The starting design was a 121-residue nanobody set against an SCP domain-containing protein from Hyphomicrobiales. Nothing was tested at the bench: the structures and all effects on binding were computed.

Target sequence: MTPRVDRRFAILLPLALIAGCASPRRRSFSGTPVLRPVDAKAAAAAISSYRRRSGLGAVRPDQILTTAAEQQARAVAAAGDLSHGDFAGRMERLGQDAAWENLALGPTTIAGVIQLWRESPGHDRNLLMRDATRIGIARVDAEAPYWALVLAR

Starting nanobody: QVQLVESGGGLVQPGGSLRLSCAASGIDFVPLAMGWYRQAPGKQRELVARSLRYDPNEYADSVKGRFTISRDNDKSTVYLQMNSLKPEDTAVYYCNIIGRDRSTGDQFLSWGQGTQVTVSS

This is the structural model for those sequences.
């Protein structure tokens, strides 16, 4: 059985990116986005603690998922926009048959970003996926911190 | 679309004070981060102060002890109290809001148009 990939953000409005008559977009003058270290063990421990309160198993850091999260955090930071893109295709190419993704912008700590996701029903559902056992997490700083979390079976 | 209305800029003498306001409207959202950046001519835009929903407030080192950020969540408004102003604080100050749209669940980032602060004898 193929677990659900979170595709709520896959309903993209490509024309919204092109057709918007938005005010001039003054993107950051911060230069190149910067990958910041994230304590993957601390993140896994915090998520595992939260999962245990719902009777779920722990999660562990995974290097393949960390590399995927880093690539996604760079992509969303460069775009200035939280888009999952072709998440399902990315996970298929990595041999992950059950995976979920959370994105965020703004928090500056692991605790802050987890709390942000917990207070968003779709993101909270991904944190509490019964089949998840591994995570990768990354932060890339542009005008604000961009975060990506990938969970997988 | 989120609309941001900034106010409170102006000309002051060194040692003076100003209070900036930025009010957000147009959609129903959860404020995740509300803050101020500044840009002096020929320089990159830099963070000044930011109020975060889940983390402690942030301040640039150059303004710690002189500037105070606060917010009124009921009015979706962020304030920057700027005391002991110096000529080096002269810049355009931009409001920045990161929110989550309650109807879609999506995060967004929005910039104000900027308000000039000039500190000069």
């Amino acid at each position: 059985m193929t677990p659900r990939v979170d595709r709520r953000f896959a309903i993209l409005l490509p024309l919204a990116l092109i057709a918007g008559c938005a005010s001039p977009r003054r993107r950051s003058f911060s230069g190149t986005p910067v990958l910041r270290p994230v304590d993957a063990k601390a993140a896994a421990a915090a998520i595992s603690s939260y999962r245990r309160r719902s009777g779920l198993g722990a999660v562990r850091p995974d290097q393949i998922l960390t590399t995927a999260a880093e690539q996604q955090a760079r992509a969303v930071a460069a775009a200035g926009d939280l888009s999952h893109g072709d998440f399902a295709g990315r996970m298929e190419r990595l041999g992950q048959d059950a995976a979920w993704e959370n994105l965020a912008l703004g928090p500056t700590t692991i605790a802050g970003v987890i709390q942000l996701w917990r207070e968003s029903p779709g993101h909270d559902r991904n944190l509490l996926m019964r089949d998840a056992t591994r995570i990768g997490i990354a932060r890339v700083d542009a005008e604000a911190p961009y975060w990506a979390l990938v969970l997988a079976r | 679309q989120v609309q941001l209305v900034e106010s409170g800029g102006g000309l002051v003498q060194p040692g003076g004070s100003l209070r900036l306001s930025c009010a957000a409207s147009g959609i129903d959202f959860v404020p995740l981060a509300m803050g101020w950046y500044r840009q002096a001519p020929g320089k990159q835009r830099e963070l000044v102060a930011r109020s975060l929903r889940y983390d402690p407030n942030e301040y640039a080192d150059s303004v710690k002890g002189r500037f105070t950020i606060s917010r009124d969540n009921d009015k979706s408004t962020v304030y920057l109290q700027m005391n002991s102003l110096k000529p080096e604080d002269t810049a355009v100050y931009y409001c920045n809001i990161i929110g989550r749209d309650r109807s879609t669940g999506d995060q967004f980032l929005s910039w104000g148009q900027g308000t000039q602060v000039t500190v000069s004898s």

Numbering runs sequentially along each chain, without an antibody scheme. The binder's CDR1 and CDR2 met a target helix spanning Gly112 to Glu119, and CDR2 also touched the loop at Thr108 and Thr109. CDR3 lay against the target's strand residue Leu105, while framework Tyr37 and Trp111 met the target's Glu143. Below, swapped residues always belong to the binder and their contact partners to the target.

## Round 1: Tyr54Thr and Ile98Leu

Tyr54, in CDR2, packed against Gly112, Gln115, Leu116 and Glu119 and hydrogen-bonded to Glu119. Ile98, in CDR3, rested on Leu105. The prediction for this pair was that binding fell sharply. No reliable pose emerged. Threonine probably could not cover the helix as a ring did, but the two swaps were not separated.

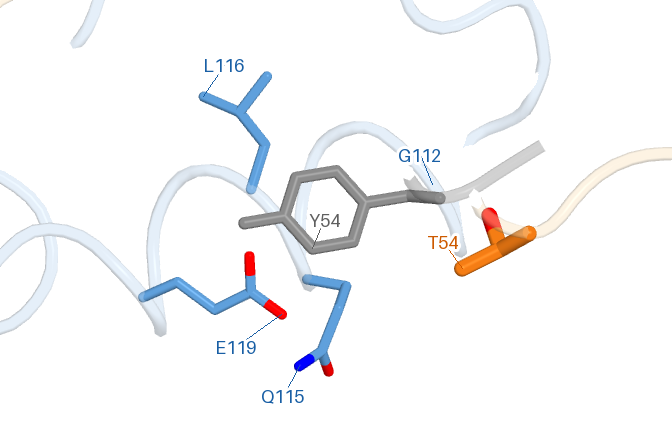
Tyr54Thr beside target Gln115, Leu116 and Glu119, with the old side chain gray, the new one orange and target residues blue. The close-ups each come from a single predicted structure, whose polar contacts are dashed; the text follows the consensus of the predictions, so the two can differ.

## Round 2: Gly105Asp

Gly105, in CDR3, only grazed Phe9. Predicted binding after the swap was essentially unchanged from the starting design. The aspartate packed against Ser120 and hydrogen-bonded to it, perhaps gaining no more than it cost to strip water from a carboxylate. It was not kept.

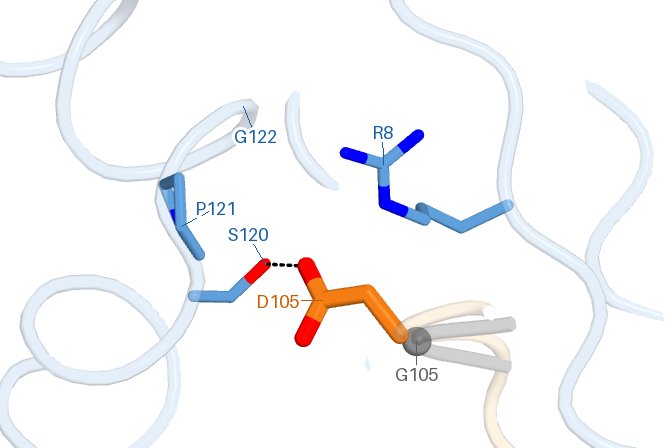
Gly105Asp with target Ser120, Pro121 and Gly122.

## Round 3: Tyr54Ile

This time the tyrosine on the helix was replaced alone. With isoleucine, the modelled association weakened. The branched side chain reached Gly112 and Gln115 but lost Leu116 and Glu119, and an extra hydrogen bond from binder Asp55 to Thr108 did not compensate. Hydrophobicity alone was apparently not enough here.

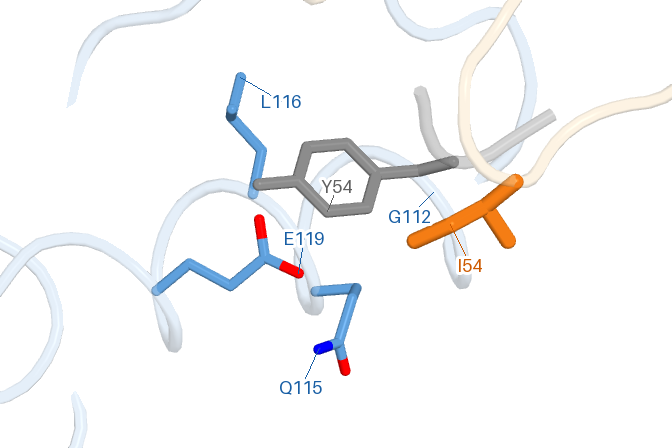
Tyr54Ile with target Gly112, Gln115, Leu116 and Glu119.

## Round 4: Leu32Ile

Leu32, in CDR1, packed against Leu116 on the helix. The isoleucine interface was predicted to be better, and this became the working design. The partner was still Leu116, so the contacts did not explain the gain. Branching nearer the backbone may have improved the fit or steadied the loop.

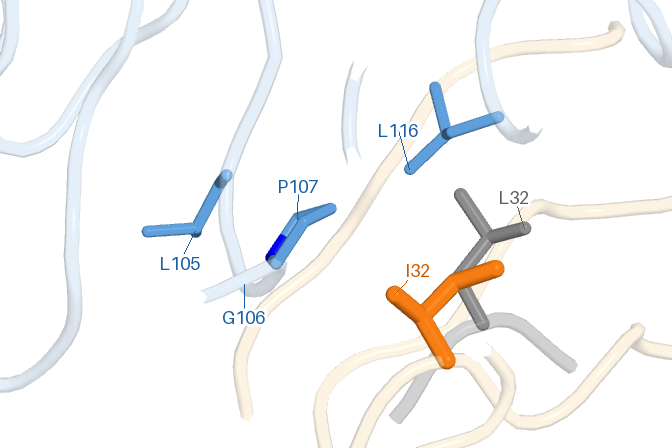
Leu32Ile with target Leu105, Pro107 and Leu116.

## Round 5: Tyr54His

Histidine offered a smaller ring in place of the tyrosine spanning Gly112 to Glu119. The variant's predicted affinity was about maintained. Although the pose shifted, histidine kept the same helix partners and the hydrogen bond to Glu119, suggesting that a flat ring with a donor was what counted. The working design retained tyrosine.

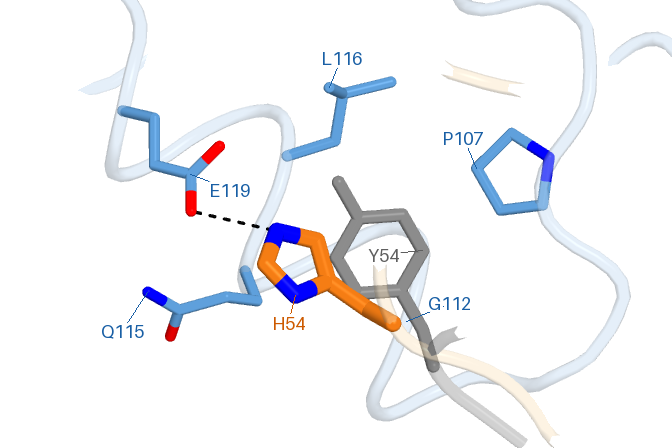
Tyr54His with target Gly112, Gln115, Leu116 and Glu119.

## Round 6: Arg53Lys

Arg53, in CDR2, formed a salt bridge with Glu119. With lysine there, engagement was expected to be preserved. Lysine hardly reached Glu119, so either the bridge contributed little or a nearby positive charge sufficed. Arginine stayed.

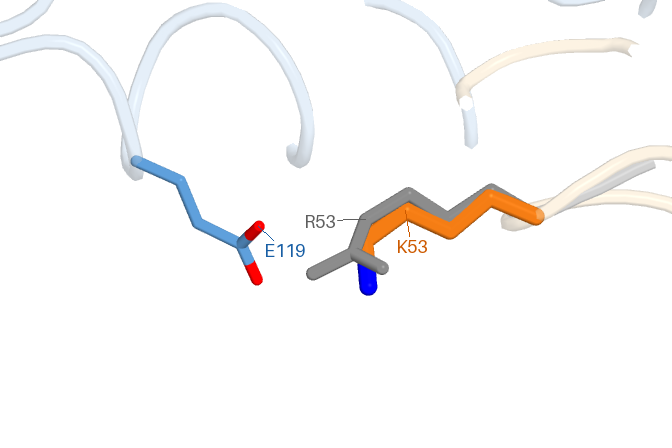
Arg53Lys with target Glu119.

## Round 7: Tyr54Phe and Gln107Asp

Tyr54 hydrogen-bonded to Glu119, while Gln107, in CDR3, packed against Leu82 and Leu105 and hydrogen-bonded to the Leu105 backbone. Together the swaps sent predicted binding down. In a shifted pose, phenylalanine kept the helix packing without the hydrogen bond, and the shorter aspartate only brushed Leu82. Either loss could have been responsible.

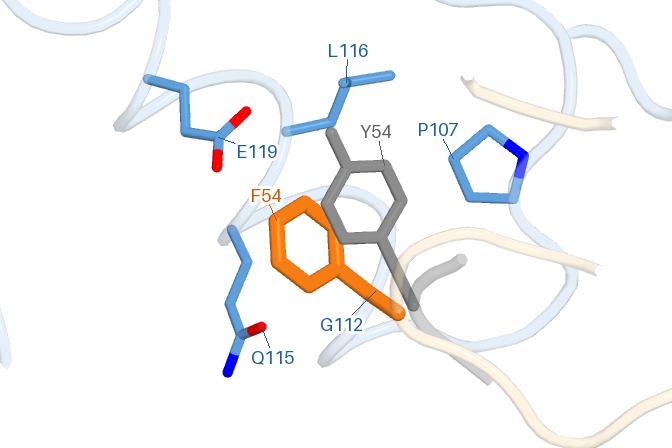
Tyr54Phe with target Gly112, Gln115, Leu116 and Glu119.

## Round 8: Ile32Leu and Asp55Gly

Ile32 sat on Leu116, and Asp55, in CDR2, packed against Thr108 and Thr109, hydrogen-bonding to the backbone of both and to the Thr109 side chain. Computed binding was much weaker than for the working design, and no dependable pose was found. Leucine had docked well in the starting design, so suspicion fell mainly on glycine, which has no side chain to hold the threonine loop.

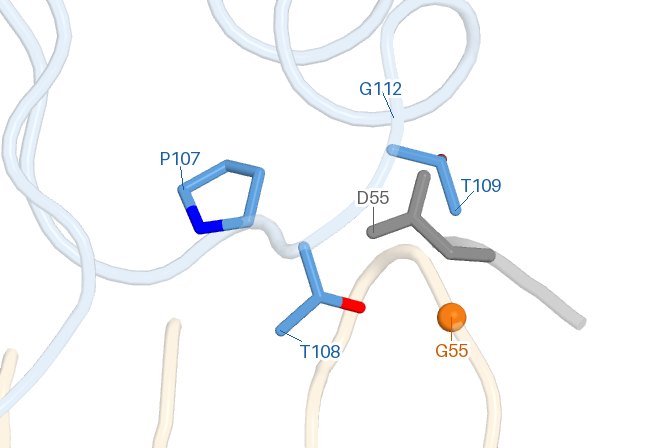
Asp55Gly with target Pro107, Thr108 and Thr109.

## Round 9: Gly105Asp and Asp106Thr

Neither of these CDR3 residues had a steady target contact. With both swapped, the modelled association improved, and the pair entered the working design. Asp105 again packed against and hydrogen-bonded to Ser120, while Thr106 had no lasting partner. Since Gly105Asp alone had been neutral on the earlier background, removing the neighbouring negative charge may have let it pay off, though Asp106Thr was never tried alone.

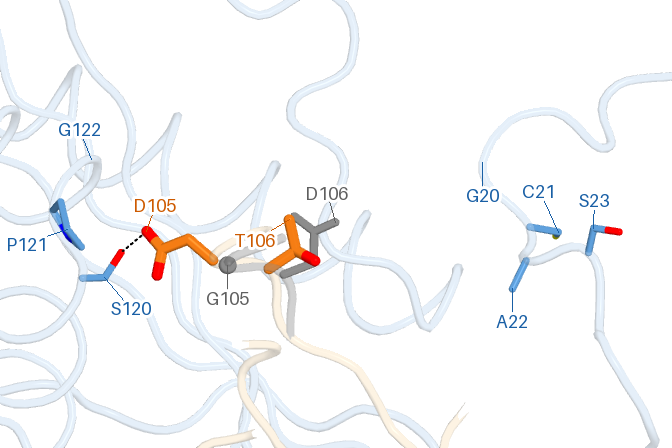
Gly105Asp and Asp106Thr with target Ser120, Pro121 and Gly122.

## Round 10: Tyr54Met

Tyr54, still lying along the helix and bonded to Glu119, gave way to a flexible chain. The predicted interface was worse than the working design's. The pose moved and methionine touched only Gln115, consistent with a need for a broad, rigid ring.

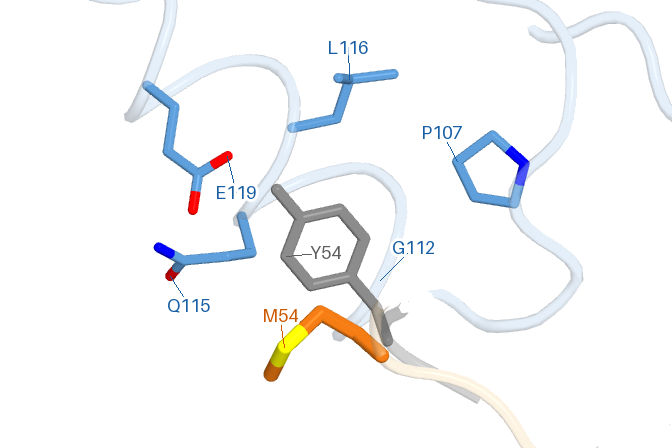
Tyr54Met with target Gly112, Gln115, Leu116 and Glu119.

## Round 11: Asp55Asn

Asp55 packed along Pro107, Thr108 and Thr109 and hydrogen-bonded to both threonines. The asparagine variant's predicted affinity decreased. It still bonded to both but packed only against Thr108, and the pose shifted, bringing binder Arg45 onto Ser28. With the shape nearly conserved, the carboxylate was probably the better acceptor for this loop's donors.

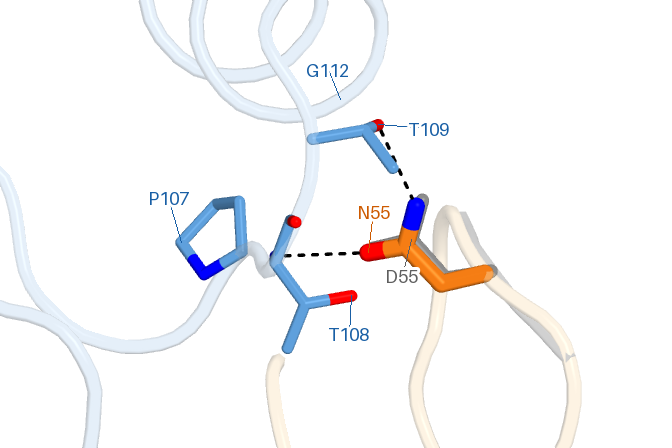
Asp55Asn with target Pro107, Thr108 and Thr109, the old binder laid onto the new pose.

## Round 12: Leu109Met

Leu109, in CDR3, packed against Leu105. With methionine, engagement was expected to be enhanced, and the swap was carried forward. Methionine kept the same partner, but the pose shifted and binder Asp55 gained a hydrogen bond to the Thr109 backbone. The more pliable side chain may have let the whole binder settle better.

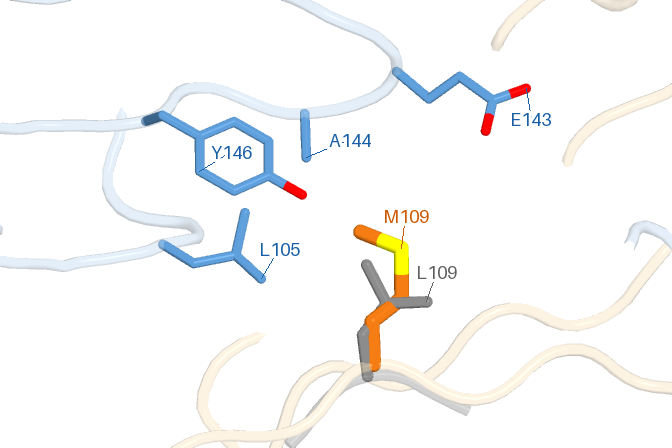
Leu109Met with target Leu105, Glu143 and Tyr146.

## Round 13: Arg53Leu and Glu58Met

Arg53 bridged to Glu119, and Glu58, also in CDR2, only skimmed Thr108. Here the prediction was that binding went down. Met58 packed against Thr108, but Leu53 found no steady partner. Elsewhere, binder Tyr37 lost its packing on Glu143, Arg45 its salt bridge to Glu143, and Asp55 its bond to the Thr109 backbone. Losing the charge at 53 could fit the lysine result, but Glu58Met might equally have contributed.

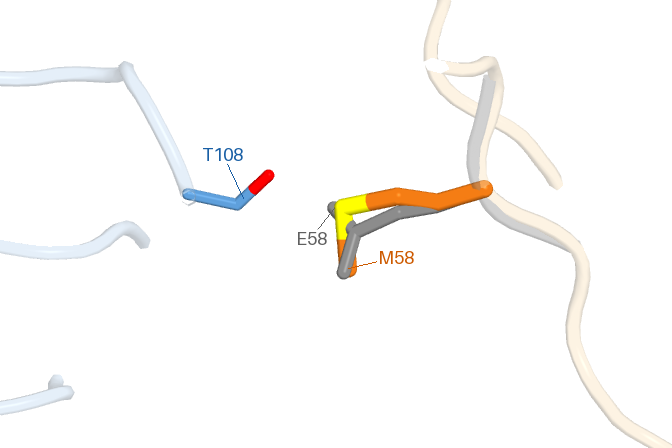
Glu58Met with target Thr108, the old binder laid onto the new pose.

## Round 14: Tyr54Phe and Asp55Gln

These neighbours held the helix and the threonine loop, respectively. Predicted binding was greatly weakened relative to the working design. Phenylalanine touched only Gln115 and Glu119. Glutamine still hydrogen-bonded to both threonines but packed only against Pro107. CDR3 picked up contacts with Ala104 and Glu143, while binder Tyr37's packing and Arg45's salt bridge at Glu143 disappeared. Altering both neighbours probably unseated CDR2, though their shares were unclear.

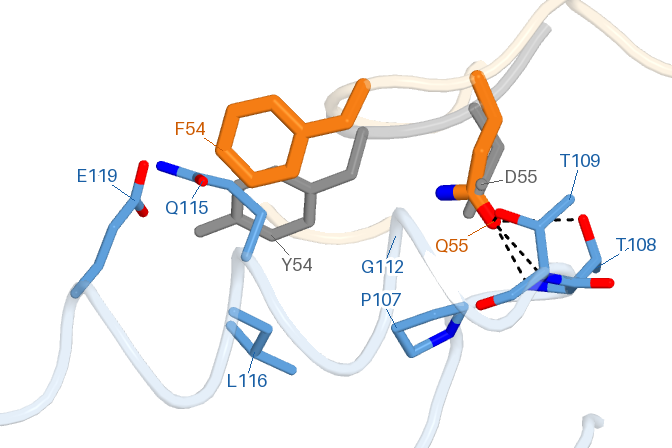
Asp55Gln and Tyr54Phe with target Pro107, Thr108, Thr109, Gln115 and Glu119.

## Round 15: Asp55Lys and Arg100Tyr

Asp55 gripped the threonine loop, whereas Arg100, in CDR3, lay at the fringe of Glu119 and Ser120. The modelled association deteriorated severely, leaving no trustworthy pose. A long, positive lysine would be a poor match for the loop's hydrogen-bond donors, although Arg100Tyr could not be excluded as a cause.

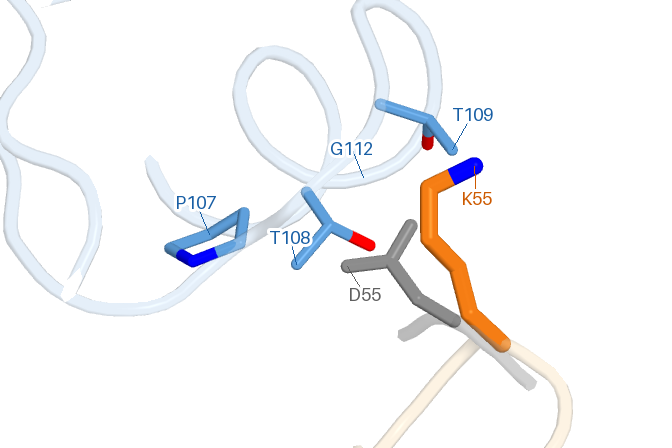
Asp55Lys with target Pro107, Thr108 and Thr109, the variant laid onto the earlier design's pose.

## Round 16: Ile32Leu and Thr106Pro

Ile32 rested on Leu116, and Thr106 had no steady partner. The predicted interface was far worse. Leucine still met Leu116 and proline grazed Ile18, but the pose shifted, binder Tyr37 lost its packing on Glu143, and binder Arg45 came near the like-charged Arg27. The reversal undid an earlier gain, and proline may also have distorted CDR3.

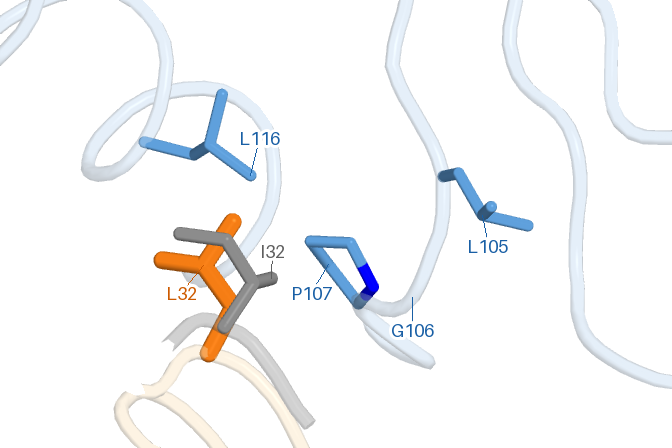
Ile32Leu with target Leu105, Pro107 and Leu116.

## The final design

The best design was the one from round 12, carrying Leu32Ile, Gly105Asp, Asp106Thr and Leu109Met. It was predicted to bind far better than the start, with a confidently modelled interface.

Final sequence: QVQLVESGGGLVQPGGSLRLSCAASGIDFVPIAMGWYRQAPGKQRELVARSLRYDPNEYADSVKGRFTISRDNDKSTVYLQMNSLKPEDTAVYYCNIIGRDRSTDTQFMSWGQGTQVTVSS

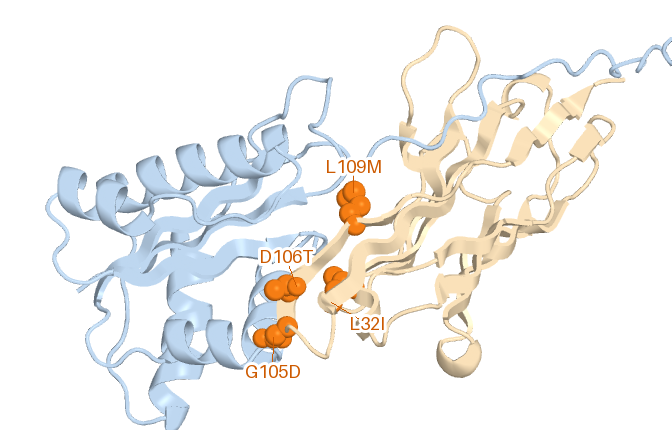
The whole final complex, with the target pale blue, the binder pale orange and the side chains changed from the start as orange spheres.

## What this target wants

The predictions favored a binder anchored through CDR2. Position 54 wanted a flat ring with a hydrogen-bond donor, tyrosine or histidine, lying along the target helix and reaching Glu119. Position 55 wanted aspartate against the target's Thr108 and Thr109. Arginine or lysine served at 53.

Around that anchor, they favored isoleucine at 32 against target Leu116, methionine at 109 against target Leu105, and binder Asp105, paired with Thr106, against target Ser120. The best design also kept binder Ile98 and Gln107 on target Leu105, and framework Tyr37, Arg45 and Trp111 around target Glu143, though none of these was swapped alone.

The clearest things to avoid were non-aromatic residues at 54 and any replacement of Asp55, even asparagine. Leucine at 53, proline at 106 and aspartate at 107 were also suspect, but each appeared only alongside another swap.